The target is CutA, a divalent-cation tolerance protein from Planctomycetota. The site on it combines strand and helix residues with loops, and presents both aromatic and charged side chains.

Target sequence: MSDRVDDLAEDMANGLAYVTTTVANLDDAEKLAGELVSQSLAACVQIDGPITSHYRWAGKVQTSSEYRLSIKTSQKAWPRLLSKLPKMHPYEEPEIIMTKIDQFSPGYGSWVIDQTT

The binder is a nanobody, starting from this sequence: EVQLLESGGGEVQPGGSLRLSCAASGFIFMKSSMSWYRQAPGKQREWVSYIRGSGYTNYAESVKGRFTISRDNAKNTLYLQMSSLRAEDTAVYYCAKRLQSPVIEKGSLEGLVWGQGTLVTVKP

Co-folded model of the target and the binder:
Amino acid sequence: MSDRVDDLAEDMANGLAYVTTTVANLDDAEKLAGELVSQSLAACVQIDGPITSHYRWAGKVQTSSEYRLSIKTSQKAWPRLLSKLPKMHPYEEPEIIMTKIDQFSPGYGSWVIDQTT
Amino acid sequence: EVQLLESGGGEVQPGGSLRLSCAASGFIFMKSSMSWYRQAPGKQREWVSYIRGSGYTNYAESVKGRFTISRDNAKNTLYLQMSSLRAEDTAVYYCAKRLQSPVIEKGSLEGLVWGQGTLVTVKP
């Protein structure tokens, strides 16, 4: 009883994480999003797109059409997500970046923590 | 100028082992992602494995558990240890350097510089 309350308070104090990655098509985005949620690596994954990416490659500015995954998870789950996502991802060296979520509504925060434990 | 030279190919019985080497020059090897590809007679060239500069590795499903990619950054050399070889592993094996991109998919043939290849033959 008290151990569970202490664990939640500690996880809430550690906070949440917002992680982004991109893939080439919607089918890959949906497959990856489903896998992340089913493995409790994310509480929610939102898919946006298509988006246009501009980057330098082979000496030229290139463009590509992609889909963005917005991943809501916990700080506690982040190391596990960072370890697994490159293996699940269709790209060789994907964008995988994390921003700490400093503030969040308590009900949402406890839900994200519950889903990523 | 990027140069990749494979060696270590040969004939082997099913279940046997071989170790392939790729001597690399002309680029900063320790920072580069390196790959092995193979091409069986009459087939398209296919991805086998890669290793990042960081040492992270990945494998095609058909070779997982049987092949191990590794690198020696001091010797600018890429390796592929192959074990439990099967007839379907018969192919010319190529060392490749990928020009890194934020959108290149695993197994893509884009942005690669190739070696000349080394033949591995697994007898039926």
């Amino acid at each position: 009883m008290s151990d569970r309350v202490d664990d939640l308070a500690e996880d809430m104090a550690n906070g949440l994480a917002y992680v982004t990655t991109t893939v080439a098509n919607l089918d890959d985005a949906e497959k990856l999003a489903g896998e992340l949620v089913s493995q409790s690596l994310a509480a929610c994954v939102q898919i946006d797109g298509p988006i246009t990416s501009h980057y330098r490659w082979a000496g030229k500015v290139q463009t590509s059409s992609e889909y963005r995954l917005s991943i809501k998870t916990s700080q506690k789950a982040w190391p596990r997500l960072l370890s697994k996502l490159p293996k699940m991802h269709p790209y060789e060296e994907p964008e995988i970046i994390m921003t700490k979520i400093d503030q969040f509504s308590p009900g949402y925060g406890s839900w994200v923590i519950d889903q990523t434990t | 100028e990027v140069q990749l030279l494979e060696s270590g190919g040969g004939e082997v019985q099913p279940g046997g082992s071989l170790r392939l080497s790729c001597a690399a020059s002309g680029f900063i090897f320790m920072k580069s992602s390196m790959s092995w590809y193979r091409q069986a007679p009459g087939k398209q060239r296919e991805w086998v494995s890669y290793i990042r500069g960081s040492g992270y590795t990945n494998y095609a499903e058909s070779v997982k558990g049987r092949f191990t990619i590794s690198r020696d950054n001091a010797k600018n050399t890429l390796y592929l240890q192959m074990s439990s070889l099967r007839a379907e592993d018969t192919a010319v094996y190529y060392c490749a350097k990928r020009l890194q991109s934020p959108v290149i998919e695993k197994g893509s043939l884009e942005g690669l510089v190739w070696g000349q290849g080394t033949l591995v033959t697994v007898k039926p």

All structures and binding changes here come from computer modelling, with no laboratory measurement. Residues are numbered sequentially along each chain, not by an antibody scheme. Each round alters the best design so far, called the parent.

## Round 1: position 56

What does Y56S, in the binder's CDR2, do?

Prediction: The swap is predicted to improve binding and is carried forward. Tyrosine rests against target Lys87, which the smaller serine only grazes. Binder Arg52 gains a hydrogen bond to the backbone of target Pro86, so removing the ring may let CDR2 settle closer, although binder Arg98 loses its packing against target Glu92.

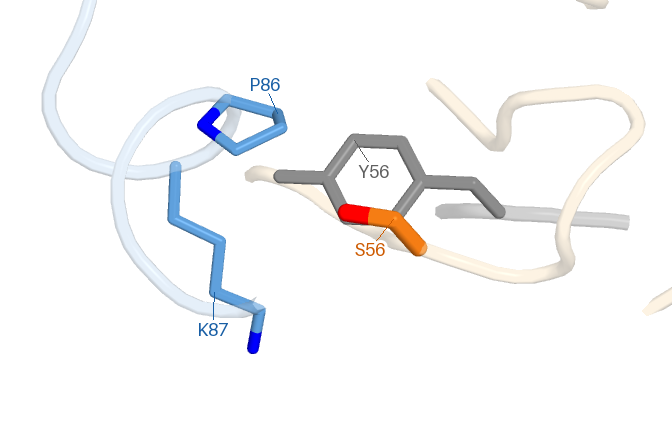
Y56S near target Pro86 and Lys87, with the old side chain gray, the new one orange and target residues blue. Each close-up shows one of several predicted models, with close polar atoms joined by dashes; some don't hold up in repeat predictions, and the text doesn't count them.

## Round 2: position 103

How does V103P, in CDR3, fare?

Prediction: Predicted affinity falls, and the parent stays. Valine nestles against target Tyr55, Glu66 and Tyr91, whereas the variant cannot be placed reliably. Proline restricts the backbone and may distort this part of the loop.

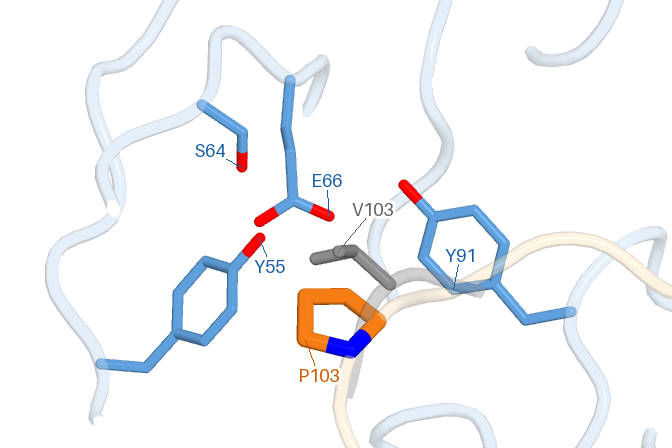
V103P with target Tyr55, Ser64, Glu66 and Tyr91.

## Round 3: position 105

What follows from reversing a CDR3 charge with E105R?

Prediction: Predicted binding is about the same, so glutamate stays. Arginine replaces a like-charge pairing with a salt bridge to target Asp28, and both side chains lie against target Tyr91. The cost of shedding water may offset the new attraction.

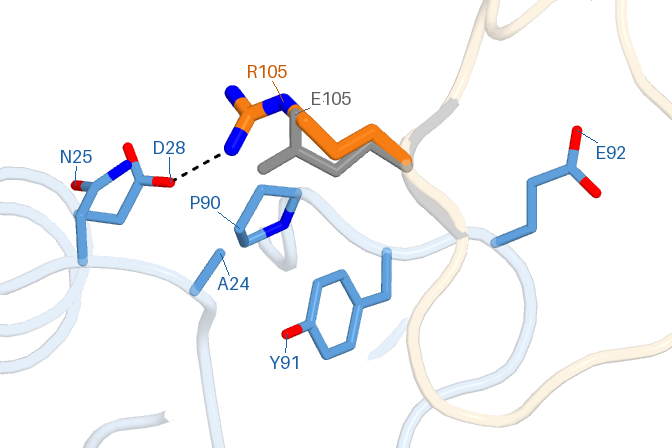
E105R beside target Asp28 and Tyr91.

## Round 4: position 101

What happens when S101D adds a charge to CDR3?

Prediction: The variant is predicted to bind worse and is dropped. Serine sits against target Trp57, and with aspartate no dependable binding arrangement emerges. A carboxylate may be poorly suited to a place beside that aromatic ring.

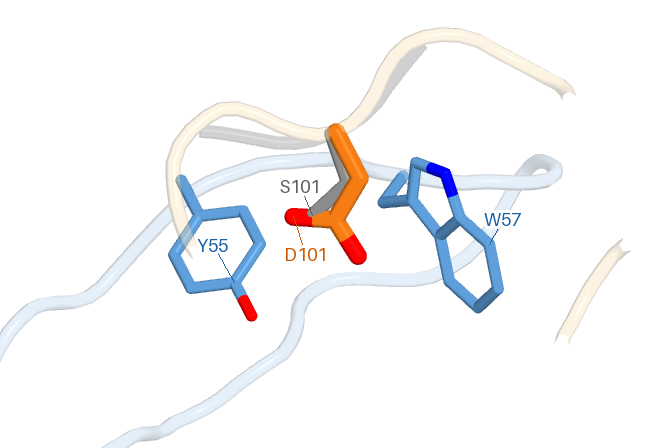
S101D near target Tyr55 and Trp57.

## Round 5: position 99

How does L99E, also in CDR3, compare with the parent?

Prediction: Predicted affinity rises, making this the new parent. Glutamate keeps leucine's backbone hydrogen bond and packing with target Trp57, and turns simple contact with target Ala58 into a hydrogen bond to its backbone. That polar anchor plausibly helps. Nearby, binder Glu110 comes to rest on Trp57, while binder Gln100 loses its backbone hydrogen bond to it.

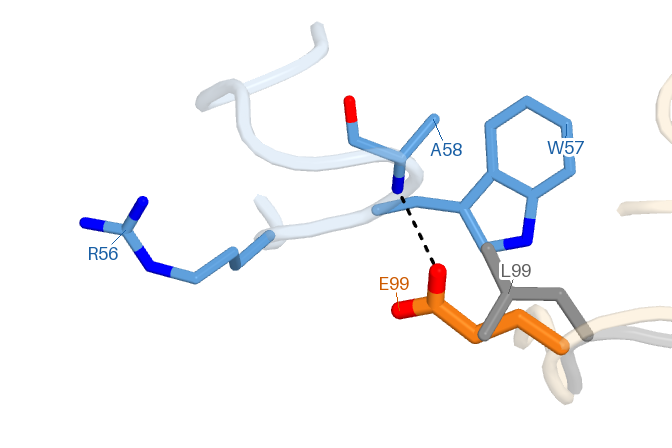
L99E with target Arg56, Trp57 and Ala58.

## Round 6: position 102

What is the effect of P102W in CDR3?

Prediction: The predicted effect is strongly negative, and proline is kept. Proline lies against target Tyr55, but tryptophan only brushes target Tyr91, Glu93, Pro94 and Glu95. Binder Val103 also loses contact with target Glu66, suggesting that the swap unsettles its neighbor.

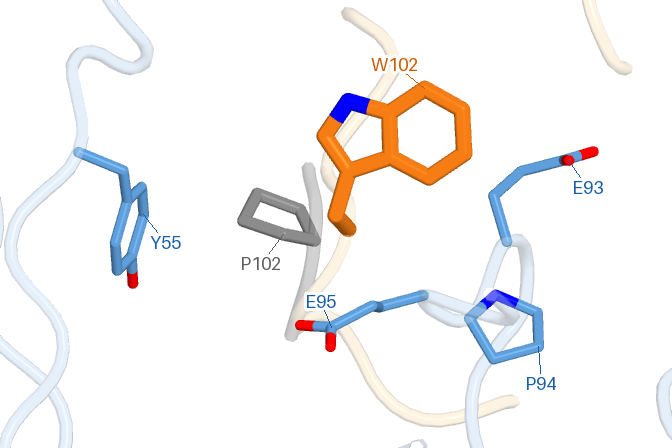
P102W among target Tyr55, Glu93, Pro94 and Glu95.

## Round 7: position 103

What does one more carbon do in V103L?

Prediction: It is predicted to impair binding greatly, so valine stays. In this parent, valine meets target Tyr55, Ser64, Glu66 and Tyr91, and leucine keeps all but Ser64. Binder Pro102 also parts from Tyr55, and binder Thr57 loses its backbone hydrogen bond to target Lys87. The longer side chain may shift how the nanobody sits.

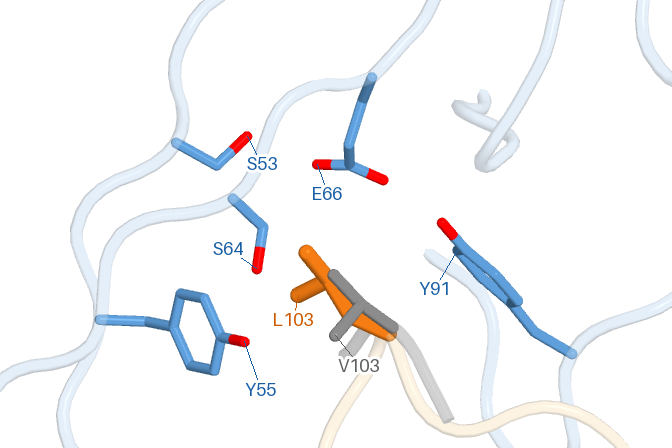
V103L beside target Tyr55, Ser64, Glu66 and Tyr91.

## Round 8: position 102

How does CDR3 respond to P102F?

Prediction: This design is predicted to bind worse and is set aside. Phenylalanine leans on target Glu93 in place of proline's partner, target Tyr55. A charged side chain is probably a poorer companion for a nonpolar ring.

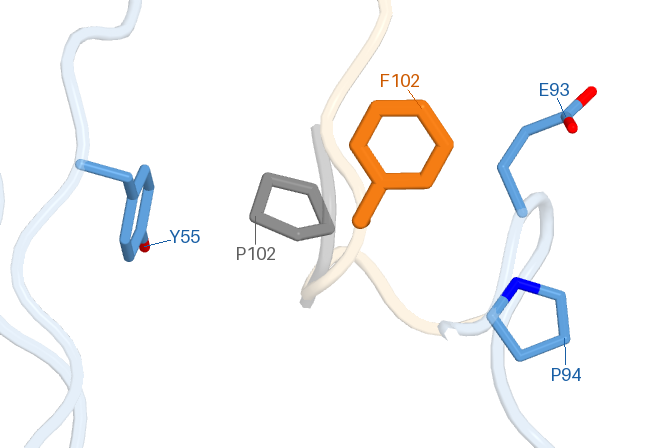
P102F with target Tyr55, Glu93 and Pro94.

## Round 9: position 99

What happens when E99V removes a CDR3 charge?

Prediction: Predicted affinity falls sharply, and glutamate remains. Valine keeps the contacts with target Trp57, but its side chain cannot hydrogen-bond to the backbone of target Ala58, which supports a role for that bond. Binder Thr57 and Glu110 also lose contacts, and those regained by binder Arg98 and Gln100 apparently do not compensate.

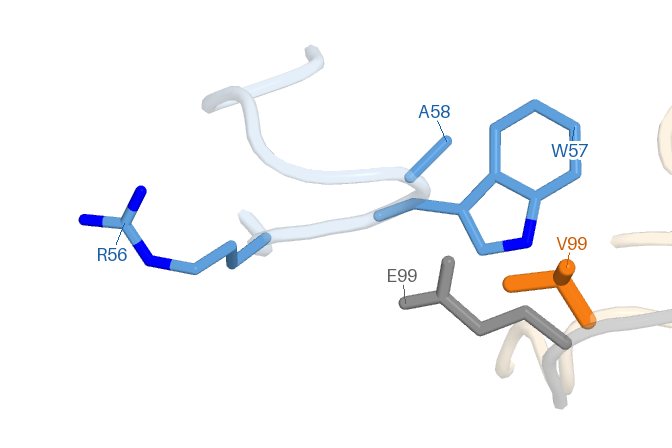
E99V near target Arg56, Trp57 and Ala58.

## Round 10: positions 33, 56 and 104

What do S33K in CDR1, S56E in CDR2 and I104R in CDR3 do together?

Prediction: They are predicted to impair binding severely, and none is kept. In the parent, Ser33 hydrogen-bonds to target Glu93 and Ser56 skims target Lys87. Binder Ile104 rests on target Trp57 and bonds backbone to backbone with target Glu92. With three new charges the variant has no trustworthy placement, and no single swap can be blamed.

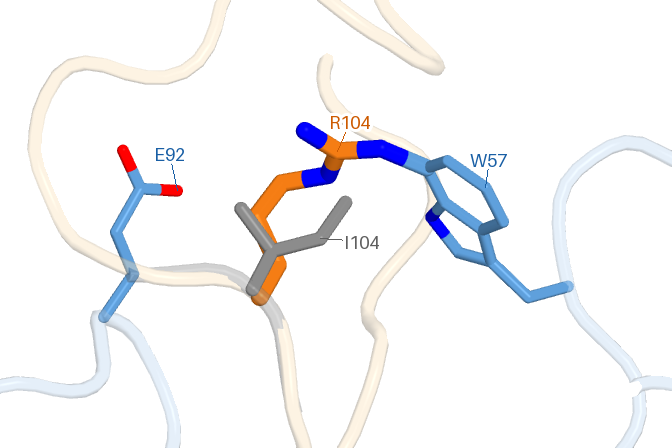
I104R with target Trp57 and Glu92.

## Round 11: position 102

How does a small polar residue fare in P102S?

Prediction: The variant is predicted to bind much worse, leaving the parent unchanged. Proline contacts target Tyr55, but the complex with serine is too uncertain to read. Since small and large replacements both lose, proline's ring may matter for shaping the loop as well as for packing.

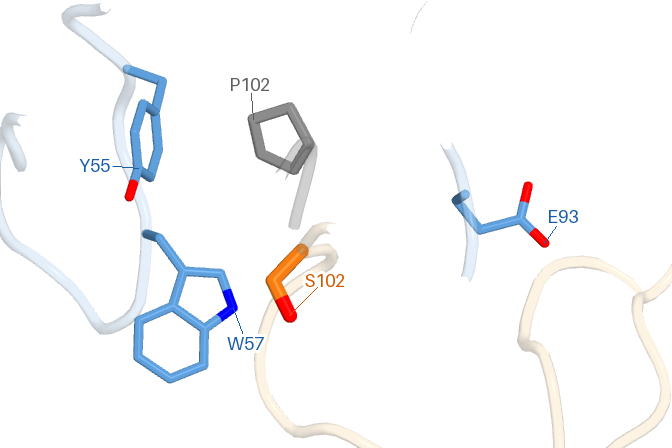
P102S laid onto the parent's pose, with target Tyr55, Trp57 and Glu93.

## Round 12: position 98

What does R98K, exchanging positive residues in CDR3, do?

Prediction: Predicted affinity falls steeply, so arginine is retained. It forms a salt bridge with target Glu92, while the lysine variant finds no reliable fit. Charge alone seems insufficient, and arginine's reach and broad hydrogen-bonding group may be needed.

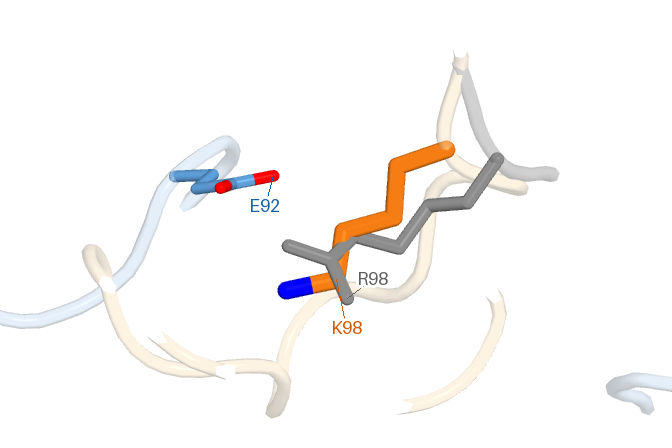
R98K beside target Glu92.

## Round 13: position 103

How does an aromatic side chain fare in V103Y?

Prediction: The predicted effect is negative, and the swap is dropped. Tyrosine keeps target Tyr55 and Glu66 but loses Ser64 and Tyr91. As with leucine, binder Thr57 and Pro102 lose contacts. Valine's compact shape seems to fit best, though size alone cannot explain why leucine fares worse than tyrosine.

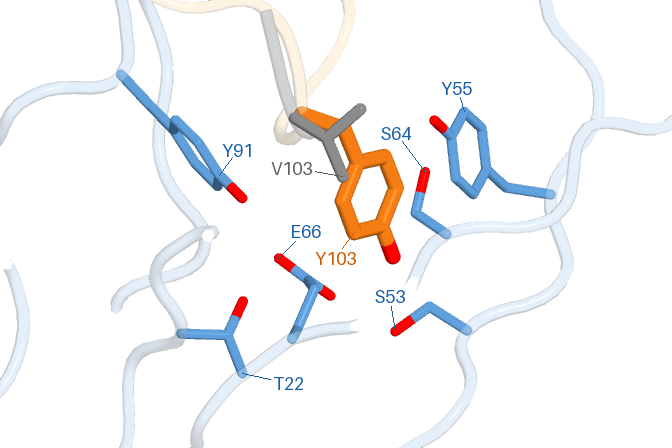
V103Y among target Tyr55, Ser64, Glu66 and Tyr91.

## Round 14: positions 33, 52 and 105

What do S33G in CDR1, R52N in CDR2 and E105M in CDR3 do together?

Prediction: They are predicted to improve binding greatly, and all three enter the parent. Gly33 gives up serine's hydrogen bond to target Glu93. Asn52 hydrogen-bonds to that glutamate, replacing arginine's salt bridge to it and bonds to the backbone of target Pro86 and Glu92. Met105 removes the like charge near target Asp28 and lies against target Pro90 as well as Tyr91.

Binder Asn58 and Lys106 also lose contacts, so the contacts alone do not explain so large a gain. Smaller residues at 33 and 52 may allow a better fit, but no swap is tested alone.

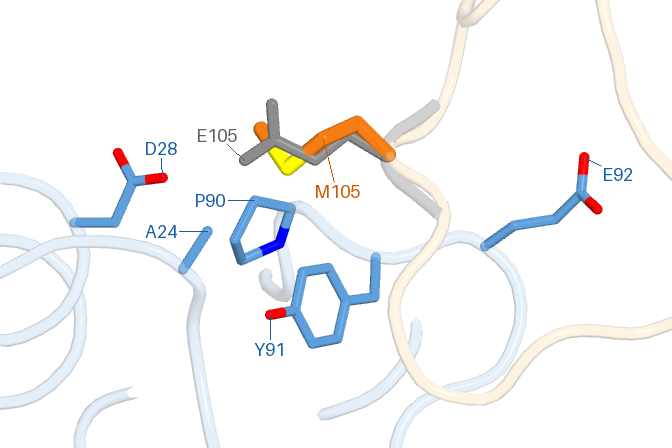
E105M with target Asp28, Pro90 and Tyr91.

## Round 15: position 105

What does M105R do in this parent?

Prediction: Predicted affinity is essentially unchanged, and methionine stays. Arginine gains a salt bridge to target Asp28, keeps target Tyr91 and loses target Pro90. Having now matched both glutamate and methionine, arginine points to a tolerant position.

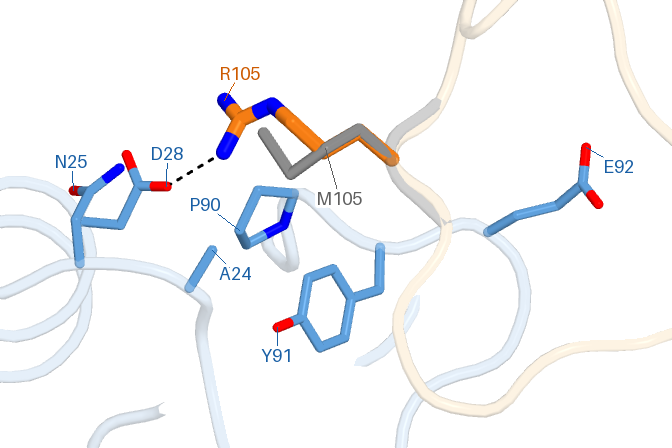
M105R near target Asp28, Pro90 and Tyr91.

## Round 16: positions 99, 100 and 104

How do E99M, Q100K and I104L, all in CDR3, fare together?

Prediction: The combination is predicted to bind far worse and is not kept. Met99 loses the hydrogen bond to target Ala58, and Lys100 trades contact with target Glu93 for a backbone hydrogen bond to target Trp57. Leu104 preserves isoleucine's contacts. Binder Val103 leaves target Glu66, while binder Arg98 gains packing with target Glu92. The lost Ala58 bond echoes round 9, but the swaps cannot be separated.

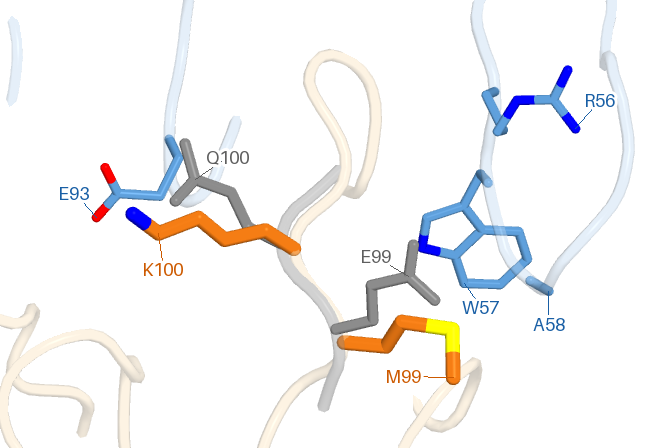
E99M and Q100K with target Trp57, Ala58 and Glu93.

## The resulting design

The best design is that of round 14, carrying S33G, R52N, Y56S, L99E and E105M. It is predicted to bind far better than the start, with a confidently modelled interface.

Its sequence: EVQLLESGGGEVQPGGSLRLSCAASGFIFMKSGMSWYRQAPGKQREWVSYINGSGSTNYAESVKGRFTISRDNAKNTLYLQMSSLRAEDTAVYYCAKREQSPVIMKGSLEGLVWGQGTLVTVKP

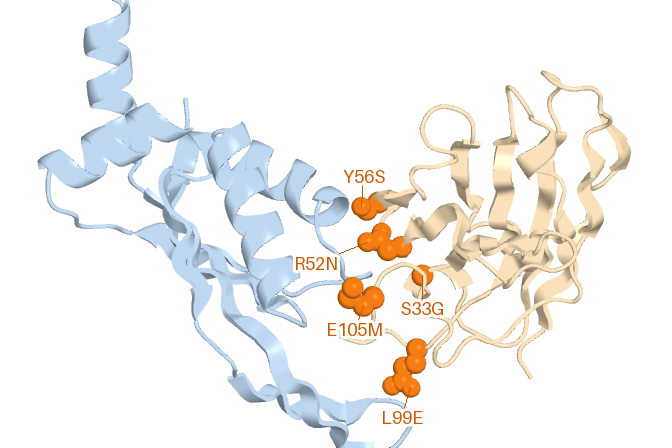
The whole final complex, with the target pale blue, the binder pale orange and side chains that differ from the start as orange spheres.

## What this target wants

CDR3 carries most of the modelled interface. The predictions favor Arg98 for its salt bridge to target Glu92, and Glu99 for its bond to the backbone of target Ala58. Against the target's aromatic Tyr55, Trp57 and Tyr91, they favor compact, uncharged residues: Ser101, Pro102 and Val103. Binder Ile104 and Lys106 add packing and hydrogen bonds to the target backbone, though neither is tested alone. Position 105 accepts methionine or arginine.

Outside CDR3, the predictions favor serine over tyrosine at 56, and Gly33 with Asn52 as tested alongside Met105. Binder Tyr50 and Asn52 hydrogen-bond to target Glu93, and the backbone of binder Thr57 bonds to target Lys87.

The predictions argue against lysine at 98, nonpolar residues at 99, aspartate at 101, replacing Pro102, and proline or larger side chains at 103. In this stretch, even conservative swaps can carry a large predicted cost.